Biochemist: The target is the ganglioside GM2 activator from Polypedilum vanderplanki: MLLHLLLLILFSLNLASPDGIFQSSGSGQHFEVSVDHFEILYEDKSLSEWIIKIRRVNKTRAIFGKVLVHVPYGNDYKVGLKVLKKQGGEYRYLPYRFPNTPFCDAAATDKYIYPEIVKNSDLPDDMKKNCPLEIGNYTLNGIIPNTENAPKIILPSGEYSAEVSFYNSEDKITSTFRFYATIINV

The starting minibinder is: PIFIEFEVRNEQDYELAKEFINIVFAALKADPGLSGLSDGELDRIKDAYFADIRRQREEARERARQ

Backbone model:
Amino acid sequence: MLLHLLLLILFSLNLASPDGIFQSSGSGQHFEVSVDHFEILYEDKSLSEWIIKIRRVNKTRAIFGKVLVHVPYGNDYKVGLKVLKKQGGEYRYLPYRFPNTPFCDAAATDKYIYPEIVKNSDLPDDMKKNCPLEIGNYTLNGIIPNTENAPKIILPSGEYSAEVSFYNSEDKITSTFRFYATIINV
Amino acid sequence: PIFIEFEVRNEQDYELAKEFINIVFAALKADPGLSGLSDGELDRIKDAYFADIRRQREEARERARQ
């Protein structure tokens, strides 16, 4: 449970609604997250291909694209997360990371990021029951970071990057992606 | 349990890790529903994180002397 909360602090900043009305007062929820762009640092295209575009939707930006899965992704793959912050014109690694976690377990236990992904895609909604992620072409149709359920954590305003890495069963990196976002405490 | 890993390679990393730990644990104490842990359990976990980043700081200092 604590790991899921900390994992979400850096990107979705989810906050549980106290009365069933989203951000009933907006107290402590005066920040915005805007996705800026996406970058592939490394990708073994024989395993998967990520074709991502960031597009404007109304007053915000959303994640669109396709994920081509060429082999089943089960718990024999792990996913890890590192965070960077732009300082002095360059992105630099922050000294914390989320440990490499088996893929289906990470997706099944994530209360904040994966539910928003499923809401706007054809990815499975229950990775515990739908493990492994089967071979296929999956479509992302406007994923928007949701801050309504974010914990009341005050992060400094700034430009951040989420660096997501996948690892095979031998702990070798098979892909690395970066999502870039801006956090503004309003 | 280890759910966040710290990598402290220099003095700046140590200061950033310390700041992050303080911010996160202050938030967890202010909203007990986030973790479901008591203040005592949170204090023990926080102290374990501080011990770890202090150890890494000393290791980084040793590497820098070479």

Every structure and binding effect here is computed rather than measured.

In the binder's first strand, Phe6 packs against the target's Tyr96. Would valine in place of Phe6 disrupt binding?

Structural biologist: Yes, predicted binding suffers. Val6 only grazes the target's Pro95 and Tyr96, and the binder shifts. In this setting, valine seems too small to replace the ring.

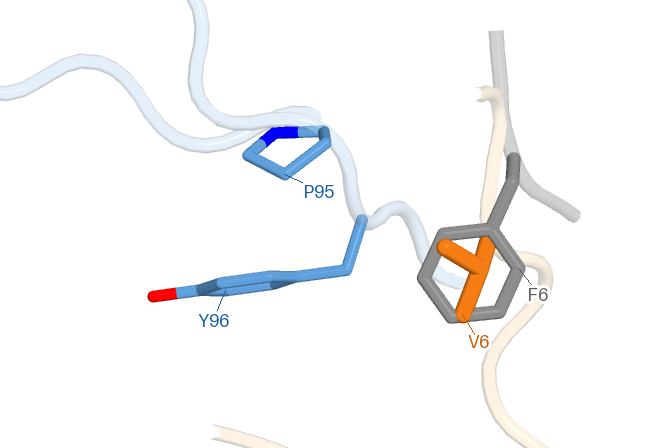
Valine in place of Phe6 near Pro95 and Tyr96, with the old side chain gray, the new one orange and target residues blue. These views use one predicted model apiece and draw its polar contacts as dashes; only those that persist from model to model count as bonds in the text.

Biochemist: Leu16, in the binder's first helix, rests on the target's Pro95. Is it true that aspartate in place of Leu16 would leave binding unaffected?

Structural biologist: No, predicted binding rises, making this the running best. The pose shifts, but Asp16 still rests on Pro95, so the contacts don't explain the gain.

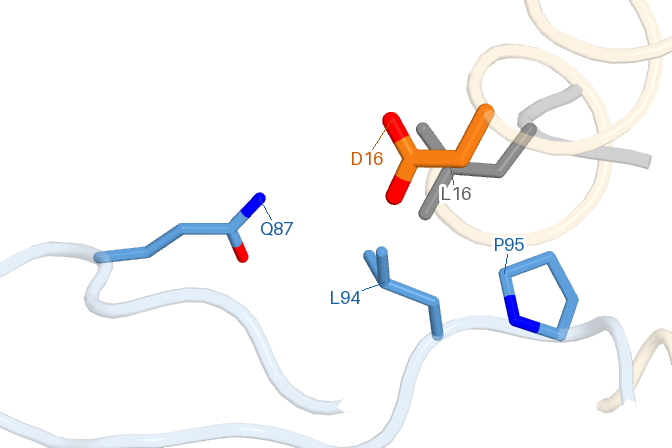
Aspartate in place of Leu16, with the target's Gln87, Leu94 and Pro95.

Biochemist: I need a binder at least as good as the running best. Does valine in place of Phe6, with phenylalanine in place of Ala27, clear that bar? Phe6 meets the target's Tyr96, and Ala27, in the first helix, its Ile153.

Structural biologist: No, it is predicted to fall short. Phe27 adds the target's Pro151, but Val6 hardly reaches Tyr96, and the shifted binder loses its Ala17 and Leu34 contacts. Either mutation could be responsible.

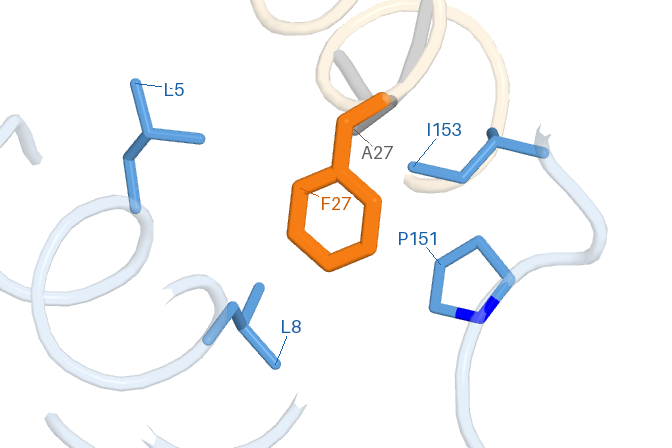
Phenylalanine in place of Ala27 near the target's Pro151 and Ile153, with the old binder overlaid on the new pose.

Biochemist: Does phenylalanine in place of Ala27 alone, at that Ile153 contact, improve recognition?

Structural biologist: No, predicted recognition worsens. The ring covers the target's Pro151 and Ile153, but the binder moves: its Phe20 picks up the target's Phe98, while its Leu34 leaves Pro151. This version of the binder may accommodate the ring poorly.

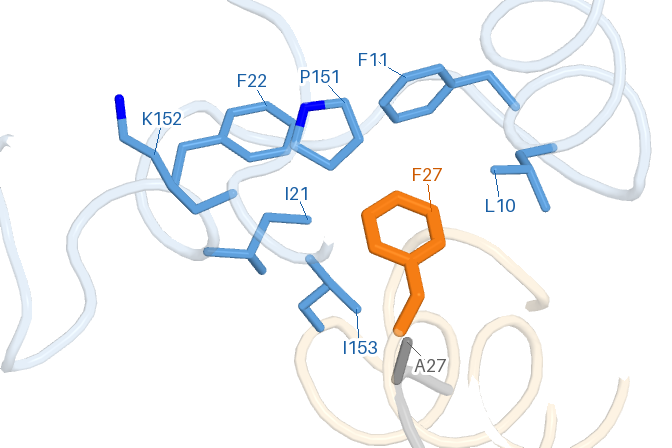
Phenylalanine in place of Ala27, with target residues including Pro151, Lys152 and Ile153.

Biochemist: Would threonine in place of Ile2, together with phenylalanine in place of Ala27, disrupt binding? The binder's loop residue Ile2 skims the target's Pro99, while Ala27 touches Ile153.

Structural biologist: Yes, modelled binding weakens. Thr2 stays marginal. Phe27 reaches the target's Leu6, Tyr112, Pro151 and Ile153, yet the binder's Ala17 and Leu34 lose their contacts, perhaps offsetting that extra packing.

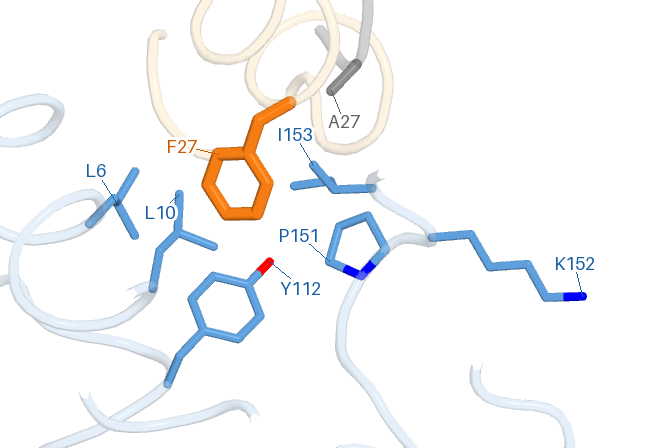
Phenylalanine in place of Ala27, with target residues including Leu6, Tyr112, Pro151 and Ile153.

Biochemist: Is it true that glycine in place of Phe20, plus phenylalanine in place of Ala27, would leave binding unaffected? These first-helix residues touch the target's Tyr96 and Ile153, respectively.

Structural biologist: No, binding is expected to rise, and both mutations enter the running best. Gly20 scarcely meets Tyr96, which the binder's Ile4 now contacts. Phe27 nestles against the target's Ile9, Tyr112, Pro151 and Ile153, and the binder's Asp31 gains a salt bridge to Lys111 and a hydrogen bond to Tyr112. Since Phe27 alone loses ground, removing the ring at 20 plausibly lets the helix settle around the new one.

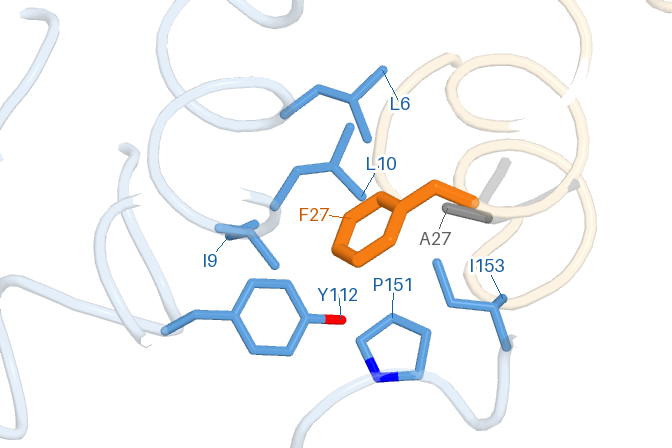
Phenylalanine in place of Ala27 near the target's Ile9, Tyr112, Pro151 and Ile153, with the old binder overlaid on the new pose.

Biochemist: Does aspartate in place of Glu5, with leucine in place of Phe27, at least match the running best? Phe27 fills that hydrophobic patch. The binder's strand residue Glu5 touches the target's Pro99 and holds Arg97 through a backbone hydrogen bond and a salt bridge.

Structural biologist: No, the prediction falls short. Asp5 keeps only the backbone bond, though the binder's Glu7 takes up a salt bridge to Arg97. Leu27 loses the target's Ile9 and Tyr112. Shorter reach at either position could explain it.

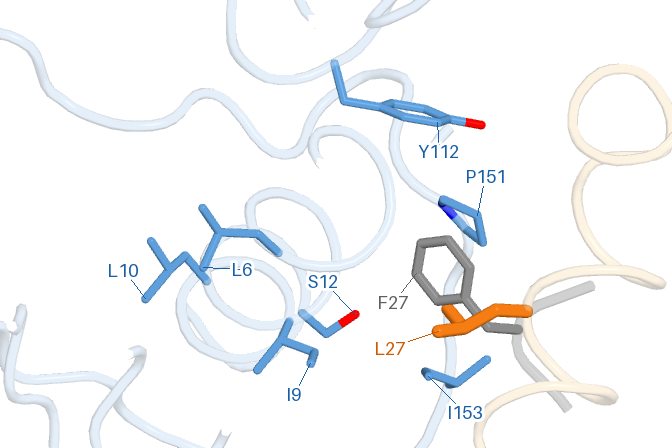
Leucine in place of Phe27, with target residues including Ile9, Tyr112, Pro151 and Ile153.

Biochemist: Gln12, in the binder's first helix, brushes the target's Gln87 and Arg92. Does tyrosine in place of Gln12 improve recognition?

Structural biologist: No, predicted recognition worsens sharply. Tyr12 finds no lasting contact. A bulky ring may suit this polar edge poorly, but losing such light contacts hardly explains so large a drop.

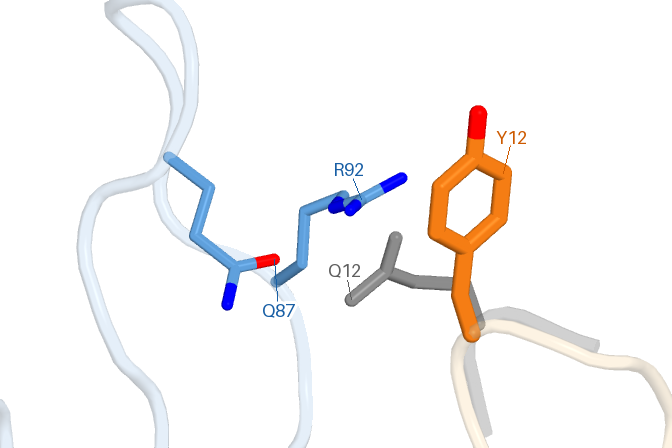
Tyrosine in place of Gln12, with the target's Gln87 and Arg92.

Biochemist: Would tyrosine in place of Glu5 and glutamate in place of Asp16 disrupt binding? Glu5 holds the target's Arg97 and Pro99. In the running best, Asp16 forms a salt bridge with Arg92 and lies against Leu94 and Pro95.

Structural biologist: Yes, severely, by prediction. Tyr5 keeps the backbone bond and leans on Arg97, but loses Pro99 and the salt bridge, which passes to the binder's Glu7. Glu16 retains its partners and adds a hydrogen bond to the target's Gln87. That casts suspicion on Tyr5, though the pose shifts and neither mutation is isolated.

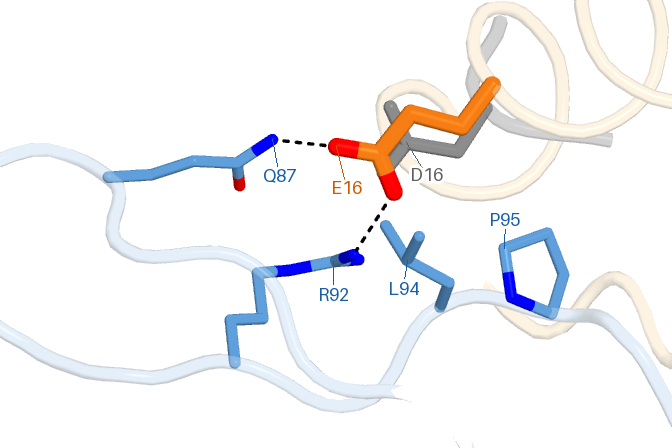
Glutamate in place of Asp16, with the target's Gln87, Arg92, Leu94 and Pro95.

Biochemist: Is it true that aspartate in place of Gln12 and glutamate in place of Phe27 would leave binding unaffected? Gln12 lies lightly by the target's Gln87 and Arg92, and Phe27 in the patch around Ile153.

Structural biologist: No, predicted binding drops steeply, and no reliable bound arrangement emerges. Burying a charge among hydrophobic residues is a likely cost, but Asp12 may contribute too.

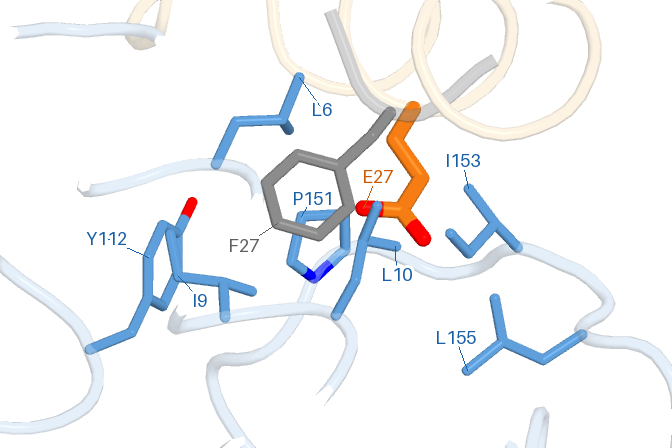
Glutamate in place of Phe27 near the target's Tyr112, Pro151 and Ile153, with the mutant overlaid on the earlier pose.

Biochemist: Does tryptophan in place of Ala26, with leucine in place of Phe27, keep up with the running best? These helix neighbors both touch the target's Ile153, and Phe27 also meets Ile9, Tyr112 and Pro151.

Structural biologist: No, it is computed to fall far short. Trp26 lies on the target's Ile153 and Ile154, while Leu27 keeps only Ile9 and Pro151. Bulk next door apparently cannot replace the ring at 27, and may itself interfere.

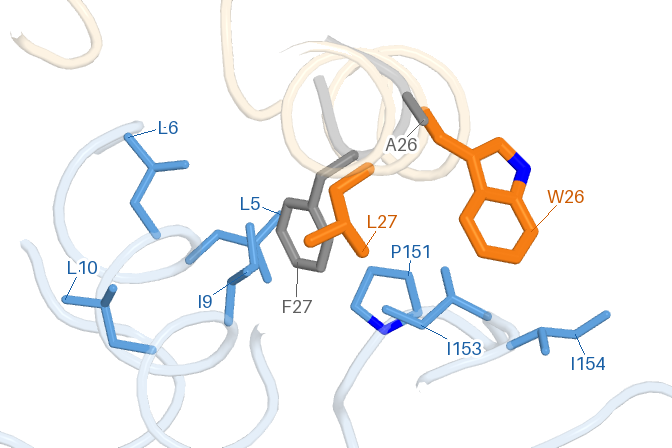
Tryptophan in place of Ala26 and leucine in place of Phe27, with target residues including Ile9, Pro151, Ile153 and Ile154.

Biochemist: Does leucine in place of Ile4, with valine in place of Phe6, improve recognition? Ile4, just before the binder's strand, touches the target's Tyr96 and Phe98, and Phe6 touches Tyr96.

Structural biologist: Yes, predicted recognition improves, and this mutant becomes the running best. Leu4 packs only on Phe98, and Val6 just skirts Pro95 and Tyr96, so the contacts offer no explanation. Valine fared poorly earlier, which suggests its effect depends on Leu4 or on mutations adopted since.

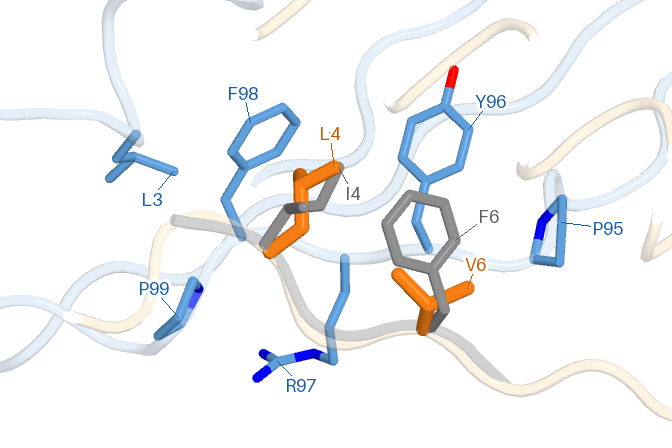
Leucine in place of Ile4 and valine in place of Phe6, with target residues including Pro95, Tyr96 and Phe98.

Biochemist: Would tyrosine in place of Asp13 and isoleucine in place of Leu28 disrupt binding? In the binder's first helix, Asp13 rests on the target's Pro95, and Leu28 grazes its Leu2.

Structural biologist: Yes, modelled binding declines. Tyr13 keeps Pro95, Ile28 packs on Leu2, and the binder's Leu4 gains Tyr96. The cause isn't evident from these contacts.

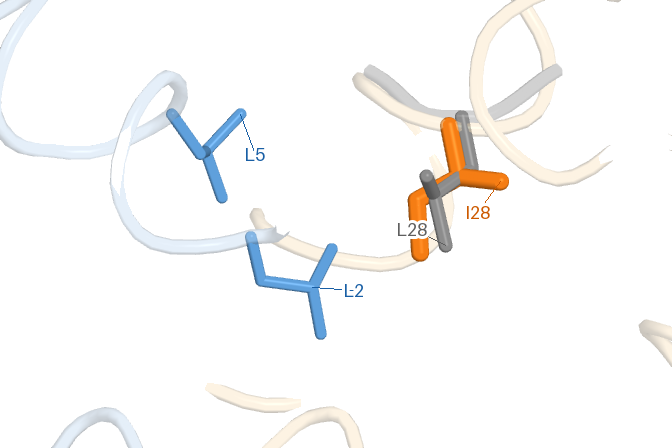
Isoleucine in place of Leu28, with the target's Leu2 and Leu5.

Biochemist: Is it true that glycine in place of Asp13 and leucine in place of Ala26 would leave binding unaffected? Asp13 sits on the target's Pro95, while Ala26 now only brushes Ile153.

Structural biologist: No, predicted binding falls heavily. Neither new residue holds a steady contact, the pose shifts, and the binder's Phe27 loses the target's Tyr112. Glycine may loosen the helix, or leucine may unseat it.

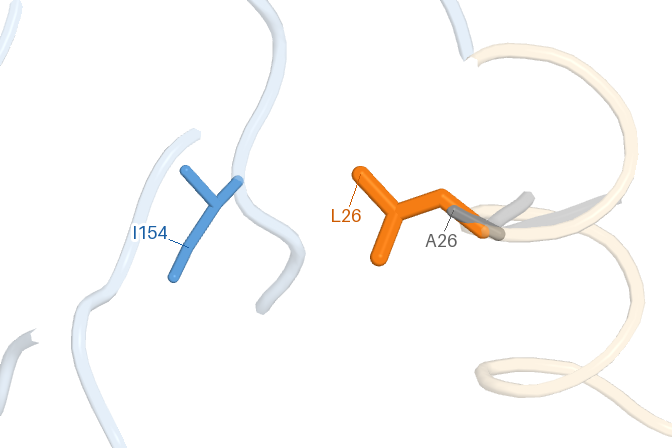
Leucine in place of Ala26 near the target's Ile154, with the old binder overlaid on the new pose.

Biochemist: The binder's Phe27 spans the target's Tyr112, Pro151 and Ile153. Does alanine in place of Phe27 do at least as well as the running best?

Structural biologist: No, it is expected to fall short. Ala27 reaches only Ile153, and the binder shifts. In this background, the ring's broader packing evidently helps.

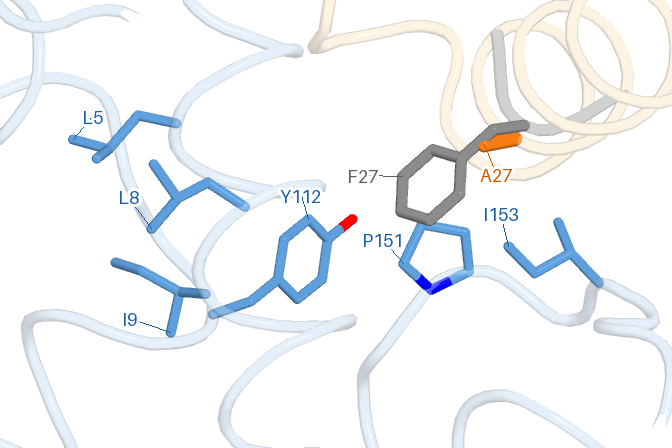
Alanine in place of Phe27, with target residues including Tyr112, Pro151 and Ile153.

Biochemist: Which design comes out best overall?

Structural biologist: The one carrying Leu4, Val6, Asp16, Gly20 and Phe27, predicted to bind far better than the start, with a confidently modelled interface: PIFLEVEVRNEQDYEDAKEGINIVFAFLKADPGLSGLSDGELDRIKDAYFADIRRQREEARERARQ

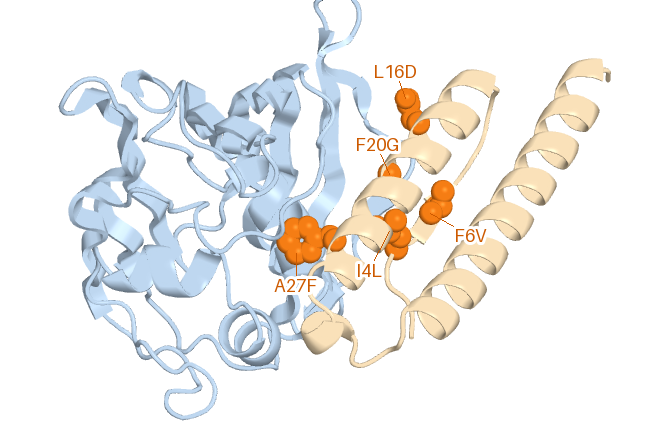
The final complex, with the target pale blue, the binder pale orange and side chains that differ from the start as orange spheres.

Biochemist: What does this target want from a binder?

Structural biologist: The predictions favor two anchors. One is a strand whose backbone pairs with the target's Pro95 and Arg97 through binder positions 7 and 5, with glutamate at 5 for the Arg97 salt bridge. Nearby, leucine at 4 meets the target's Phe98, valine suffices at 6 in this combination, and aspartates at 13 and 16 lie against Pro95.

The other is phenylalanine at binder position 27, against the target's Tyr112, Pro151 and Ile153, favored only alongside glycine at 20. The binder's Asp31 supports it through polar bonds to Lys111 and Tyr112.

The predictions disfavor tyrosine at 12 and, once Gly20 is present, shrinking Phe27. They also caution against a charge at 27, bulk at 26 and replacing Glu5 or Asp13, though those mutations appear only in pairs.